Substitutions in a nanobody against a Synechococcus DUF4115 protein

The target was a DUF4115 domain-containing protein from an unclassified Synechococcus, possibly a single domain of it.

Target sequence: MFPTLDQWTRIQGVFPDVLEAHTEGTRRKPVRLDIRVVERPSWLRVIADGKTVFEATLQPGAELNWEAERSIVLRTGNAGGVLVTFNDRHLGVMGRFGEVKELMFEPGLDIQSFQSLQ

Starting nanobody, numbered sequentially along the chain: DVQLVESGGGLVQPGGSLRLSCAASGRSFSRRAMGWFRQAPGKEREFVVAIVRGVPVGDAVSLEGRFTISRDNAKNTVYLQINSLRPEDTAVYYCASARNSSPLRPSDPEDWDYWGQGTLVTVSS

Structure prediction before any mutation:
């Protein structure tokens, strides 16, 4: 018999008492950012949990990703050329071509509010 | 325990092309970030281009797309193709390798763990 929906919710959270050993090596951080550069070379700076973790110019077609516990700040020199996926949700480009833009991604980010600010 | 040996430098005329090679020793070559820097006389070491997780990284606009990095994992070798050479490209070119798959800031020499001895490229006139 398959678990009910309530049992699945508990199982997905934390396994009871004996599950500390079973979640090793697979924990996903609450802030996950994937980017893809399109059309033109685009400079990026990525700050994860207050520390710069990557700063470089990427060519079209490049895909990279980062994760953090609290926040990721992404700055670009070409917002129209940077496609963003946040926590597995496709958000689209950061803005217009040639626009310098900086965005903060944190847990609980309201996707509709993000898209309306575009 | 990574050793890097550059080769392919030499004297070339303006407008010419040159392909530099960097033979790497050690395990896990295919997963290491690899990069090229250069140092002109009297100047600080300057970032040229890197390959990070299979992605070329560098400011192609300022280099006008004249510098292309590639790697051959079967030969443990990374290459730098330099086209449309100019006198200002005269420098000692250094190969670098990071211990991990991605240096924090590829343009910063301090974020690279292993260095070759360099190969000189001289562009005449």
């Amino acid at each position: 018999m398959f678990p009910t929906l309530d049992q699945w919710t508990r199982i997905q959270g934390v396994f009871p008492d004996v599950l500390e050993a079973h979640t090793e090596g697979t924990r996903r951080k609450p802030v996950r950012l994937d980017i893809r550069v399109v059309e033109r070379p685009s400079w990026l700076r990525v700050i994860a949990d207050g520390k710069t973790v990557f700063e470089a110019t990427l060519q079209p077609g490049a895909e990279l990703n980062w994760e953090a516990e609290r926040s990721i700040v992404l700055r670009t020199g070409n917002a129209g050329g940077v496609l963003v996926t946040f926590n597995d949700r496709h958000l689209g480009v950061m803005g217009r071509f040639g626009e310098v833009k900086e965005l903060m991604f944190e847990p609980g980010l309201d996707i509709q509010s993000f898209q309306s600010l575009q | 325990d990574v050793q890097l040996v550059e080769s392919g430098g030499g004297l070339v005329q303006p407008g010419g092309s040159l392909r530099l090679s960097c033979a790497a020793s050690g395990r896990s070559f295919s997963r290491r970030a690899m990069g090229w820097f250069r140092q002109a006389p009297g100047k600080e070491r300057e970032f040229v281009v890197a390959i990070v997780r299979g992605v070329p990284v560098g400011d192609a606009v300022s280099l006008e797309g004249r510098f292309t990095i590639s790697r051959d994992n079967a030969k443990n070798t990374v290459y730098l193709q330099i086209n449309s050479l100019r006198p200002e490209d005269t420098a000692v070119y250094y190969c670098a390798s990071a211990r991990n798959s991605s240096p924090l800031r590829p343009s910063d020499p301090e974020d690279w763990d292993y260095w070759g001895q360099g190969t000189l490229v001289t562009v005449s006139s």

All structures and outcomes described here were predicted by computation, and none was measured.

The first variant carried p.Ser102Asp in the binder's CDR3, where serine had only grazed target Phe54. Computed binding went down relative to the starting design, which remained the incumbent. The variant could not be placed reliably on the target, and so faint an original contact did not explain the loss.

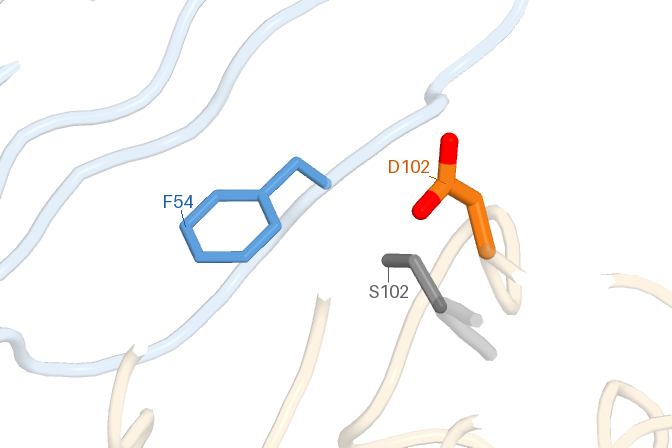
The p.Ser102Asp substitution near target Phe54, with the old side chain gray, the new one orange and the target blue. The close-ups each come from a single predicted structure, whose polar contacts are dashed; only those that persist from model to model count as bonds in the text.

The next variant paired p.Arg53Tyr in CDR2 with p.Ser102Asn. Binder Arg53 had rested on target Leu64 and hydrogen-bonded to the backbone of target Asn65, while Ser102 brushed target Phe54. The pair sent computed binding down, and no dependable pose emerged. A stiff tyrosine may have been unable to reproduce arginine's flexible reach to that backbone, although either substitution could have been responsible.

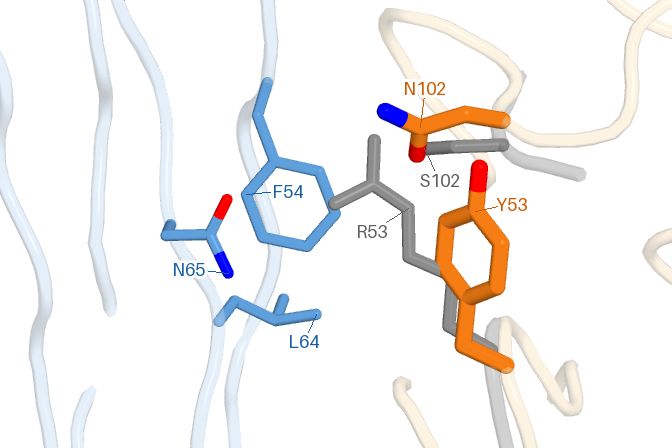
Substitutions p.Arg53Tyr and p.Ser102Asn, overlaid on the earlier pose by target Phe54, Leu64 and Asn65.

Then came p.Pro56Ala in CDR2, with p.Leu104Phe and p.Pro106Leu in CDR3. Binder Pro56 had skimmed target Gln59, Leu104 had lain against target Thr52 and Val53, and Pro106 against target Phe54 and Ala56. Computed binding went down, and the placement became uncertain. Removing two prolines may have loosened the loops, or the larger side chains may have fitted poorly.

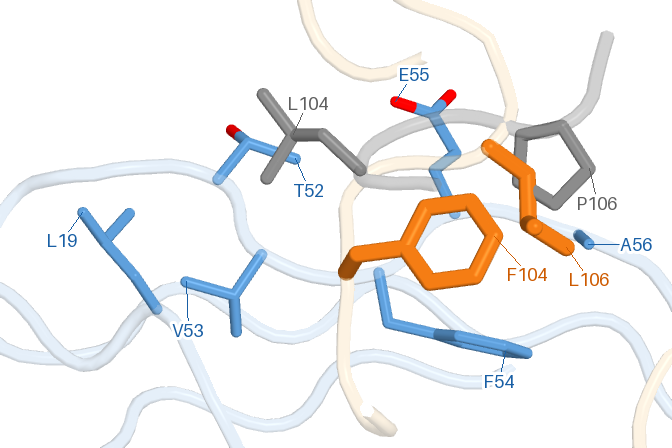
Substitutions p.Leu104Phe and p.Pro106Leu, with target Leu19 and Thr52 through Ala56.

A single substitution, p.Leu104Met, changed the leucine lying on target Thr52 and Val53. Computed binding went up, making this variant the incumbent. Met104 kept the Thr52 contact, gave up Val53, and formed a backbone-to-backbone hydrogen bond with target Glu55. Since that bond involved no side-chain atoms, methionine probably helped indirectly, by letting the loop settle against the target strand.

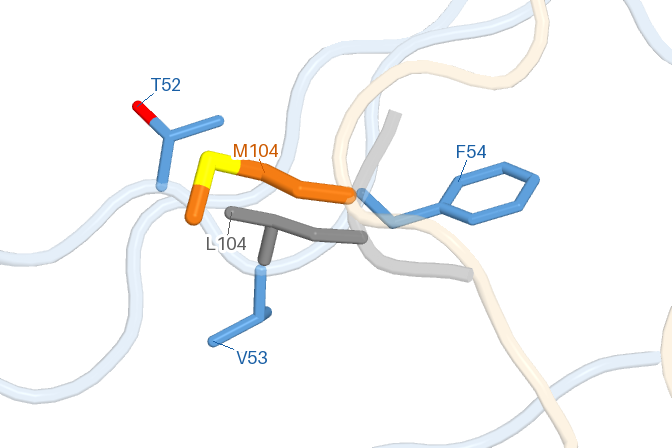
The p.Leu104Met substitution beside target Thr52, Val53 and Phe54.

On this background, p.Arg53Phe, p.Ser102Leu and p.Pro106Ile were combined. Binder Arg53 had bonded to the target's Asn65 backbone, Ser102 had lightly touched target Val53 and Phe54, and Pro106 had sat on target Ala56. Computed binding went down sharply, with no trustworthy pose. A phenylalanine side chain cannot donate arginine's hydrogen bond, which offered one possible cause among the three substitutions.

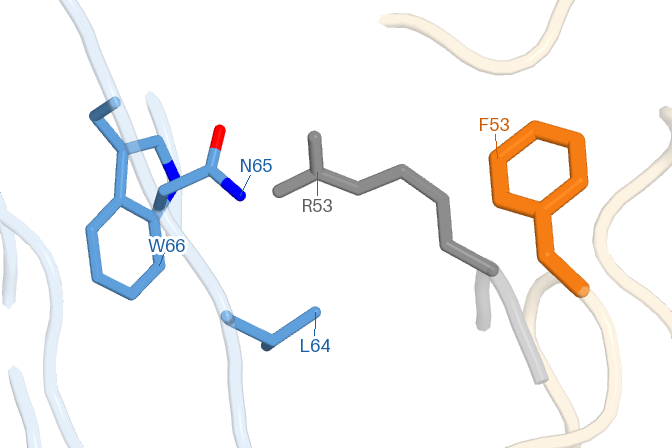
The p.Arg53Phe substitution, overlaid on the earlier pose near target Leu64, Asn65 and Trp66.

Another variant joined p.Gly58Tyr in CDR2 to p.Ala98Gly in CDR3. Binder Gly58 had shared a backbone hydrogen bond with target Thr57, whereas Ala98 had no consistent target contact. Here computed binding went down a long way. The binding position was left unresolved, and the contacts could not show whether one substitution or their combination was at fault.

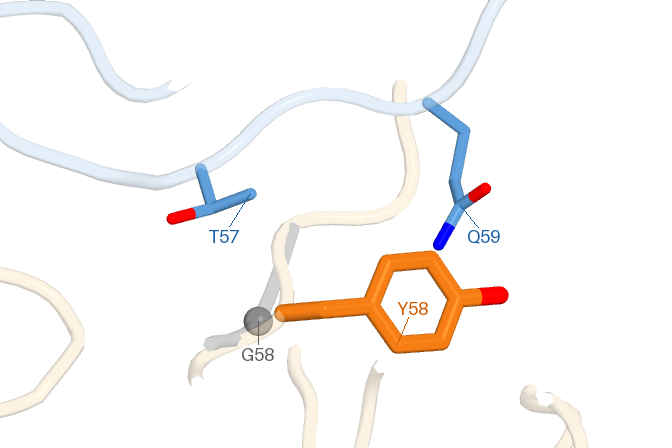
The p.Gly58Tyr substitution, overlaid on the earlier pose near target Thr57 and Gln59.

In CDR3, p.Pro103Ile replaced a proline at the fringe of target Val53 and Phe54. With this alone, computed binding went down. Ile103 made no lasting target contact, so it may have sacrificed proline's restraint on this version of the loop without adding any packing.

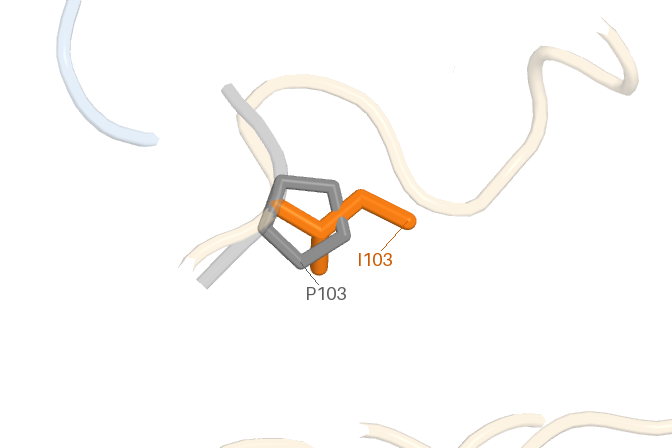
The p.Pro103Ile substitution, with no target residue near enough to draw.

In CDR2, p.Val57Arg replaced a valine nestled against target Leu58. The result was that computed binding went down steeply, and no convincing pose was found. A long, charged side chain was probably a poor substitute for a compact hydrophobic one against leucine, since burying a charge without a partner is costly.

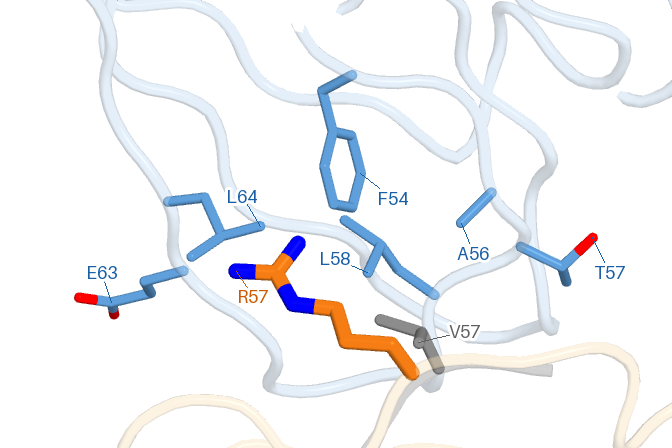
The p.Val57Arg substitution, overlaid on the earlier pose among target Phe54, Ala56, Thr57, Leu58, Glu63 and Leu64.

Two aromatic residues entered together through p.Met104Phe and p.Pro106Phe. Binder Met104 had contacted target Thr52 and bonded to the Glu55 backbone, and Pro106 had covered target Ala56. Computed binding went down by a wide margin, leaving the pose in doubt. The rings may have held CDR3 too far from the strand for backbone pairing, though neither was tested alone.

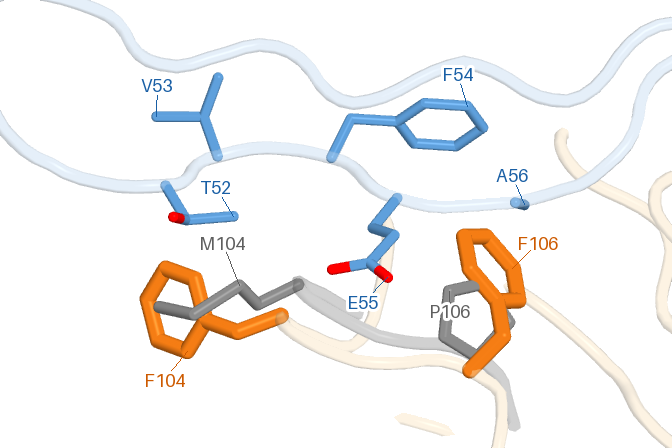
Substitutions p.Met104Phe and p.Pro106Phe, overlaid on the earlier pose along target Thr52 through Ala56.

The following variant combined p.Arg53Thr, p.Gly58Ala and p.Pro103Gly. Binder Arg53 and Gly58 had hydrogen-bonded to the backbones of target Asn65 and Thr57, respectively, and Pro103 had grazed target Val53 and Phe54. Computed binding went far down, and the binder had no settled placement. Threonine was perhaps too short to replace arginine, and glycine may have slackened CDR3, but these effects were not separated.

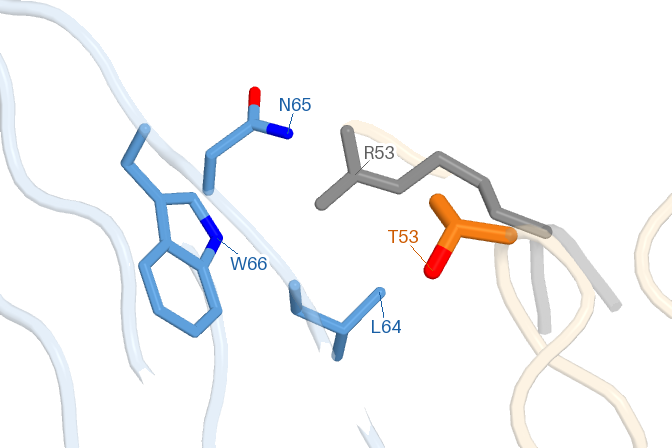
The p.Arg53Thr substitution, overlaid on the earlier pose near target Leu64, Asn65 and Trp66.

Next, p.Gly58Tyr was tried alone, again replacing the glycine bonded to target Thr57. Computed binding held about level, and the Met104 incumbent stayed. Tyr58 leaned on target Gln59, while the Thr57 bond and binder Val57's contact with target Leu58 disappeared. Gains and losses apparently balanced, so tyrosine by itself did not account for the earlier drop with p.Ala98Gly.

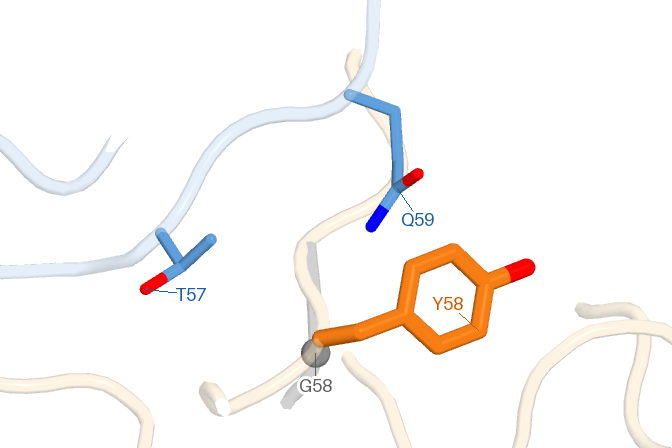
The p.Gly58Tyr substitution near target Thr57 and Gln59, with the old binder overlaid on the new pose.

The neighboring substitutions p.Pro103Ile and p.Met104Val were then made together. Binder Pro103 had skimmed target Val53 and Phe54, and Met104 had supplied the contact with target Thr52 and the bond to target Glu55. Computed binding went up greatly, and both substitutions passed into the new incumbent. Ile103 remained marginal, while Val104 lay on both Thr52 and Val53 and kept the backbone bond. Beta-branched residues favor extended backbones, which might suit pairing with a strand. The earlier loss with p.Pro103Ile alone pointed toward valine or a joint effect, but valine was never isolated.

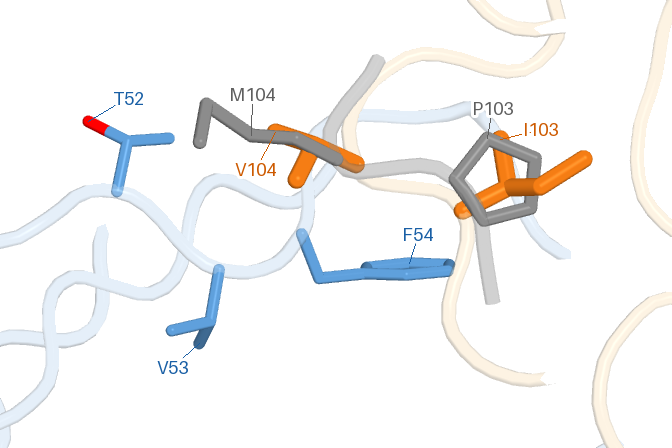
Substitutions p.Met104Val and p.Pro103Ile beside target Thr52, Val53 and Phe54.

To this incumbent were added p.Gly58Pro, p.Ala98Gly and p.Ser102Asp. Binder Gly58 had bonded to the backbone of target Thr57, while neither Ala98 nor Ser102 now touched the target consistently. Computed binding went up, and all three were carried forward. Pro58 rested on target Gln59 in place of the Thr57 bond, Gly98 and Asp102 made no steady contact, and Val104 extended its packing to target Phe54. Proline may have stiffened CDR2 usefully, but the credit could not be divided. Both Gly98 and Asp102 had appeared in losing variants, suggesting that their effects depended on the surrounding sequence.

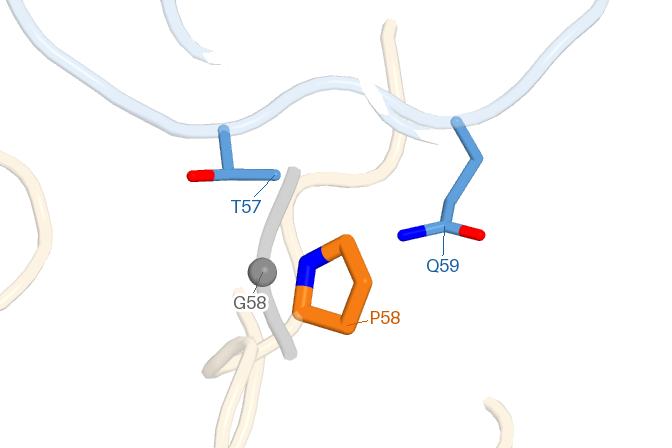
The p.Gly58Pro substitution beside target Thr57 and Gln59.

A further variant carried p.Arg53Gly, p.Pro58Leu and p.Val104Asn. Binder Arg53 had engaged target Leu64 and Asn65, Pro58 had met target Gln59, and Val104 had spanned target Thr52 to Phe54 while bonding to Glu55. Computed binding went down heavily, and no reliable pose remained. Glycine removed arginine's side chain and asparagine put a polar group at a largely nonpolar contact, either of which might have mattered, as might losing the proline.

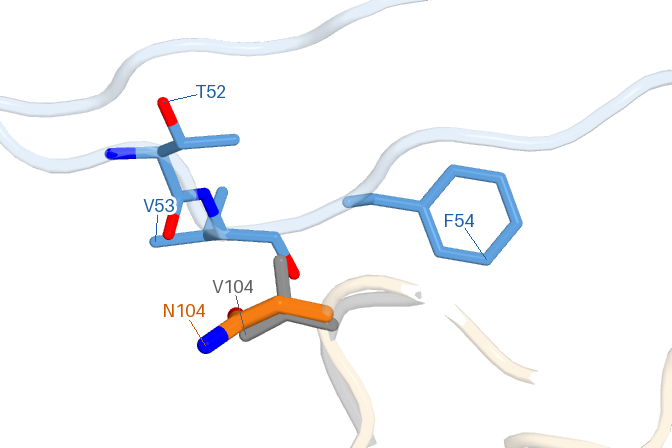
The p.Val104Asn substitution, overlaid on the earlier pose near target Thr52, Val53 and Phe54.

The substitution p.Val52Pro altered a binder CDR2 valine that made only glancing contact with target Phe54 and Leu64. Down went computed binding, by a large amount, and the pose was indeterminate. Such light contacts did not explain this. Proline, which restricts the backbone and lacks an amide hydrogen, may have distorted the stretch presenting binder Arg53 and Val55.

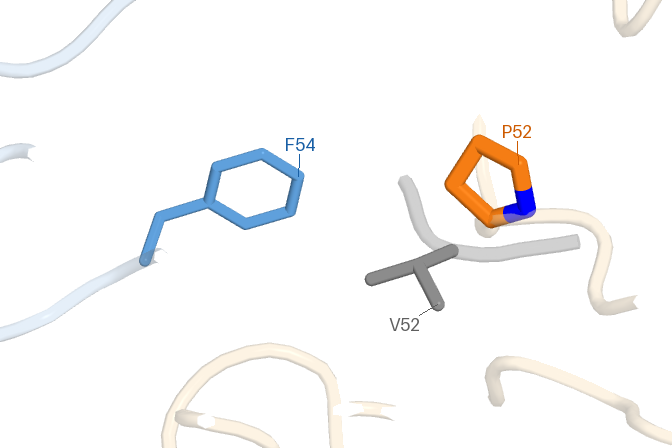
The p.Val52Pro substitution, overlaid on the earlier pose near target Phe54.

The best design overall therefore differed from the start by p.Gly58Pro, p.Ala98Gly, p.Ser102Asp, p.Pro103Ile and p.Leu104Val. Its computed binding was far higher, and its interface was predicted with confidence.

Final nanobody sequence: DVQLVESGGGLVQPGGSLRLSCAASGRSFSRRAMGWFRQAPGKEREFVVAIVRGVPVPDAVSLEGRFTISRDNAKNTVYLQINSLRPEDTAVYYCASGRNSDIVRPSDPEDWDYWGQGTLVTVSS

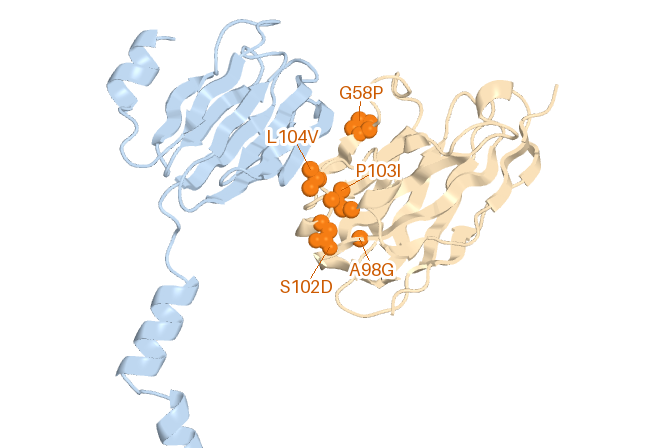
The whole final complex, with the target pale blue, the binder pale orange and the side chains differing from the start as orange spheres.

The predictions favored a binder that engaged two mostly strand-like stretches of this target. Along target Thr52 to Ala56, they favored a nonaromatic hydrophobic residue at binder 104, best of all valine beside Ile103, with its backbone bonded to target Glu55. Binder Arg105, never varied, supplied a positive charge for a salt bridge to Glu55, and compact Pro106 covered Ala56. Along target Ala62 to Asn65, the favored design kept binder Arg53 to lie on Leu64 and reach the Asn65 backbone, and the small hydrophobic Val55, also never varied, against Ala62 and Leu64. Between these stretches, binder Pro58 met target Gln59, though that position also accepted glycine or tyrosine.

The predictions argued against arginine at binder 57 and proline at 52, each tested alone. They also disfavored replacing Arg53 or Pro106 and placing phenylalanine or asparagine at 104, although that evidence came only from combined substitutions. At binder 98, 102 and 103, where target contact was slight or absent, the preferred residue seemed to depend on the rest of the design.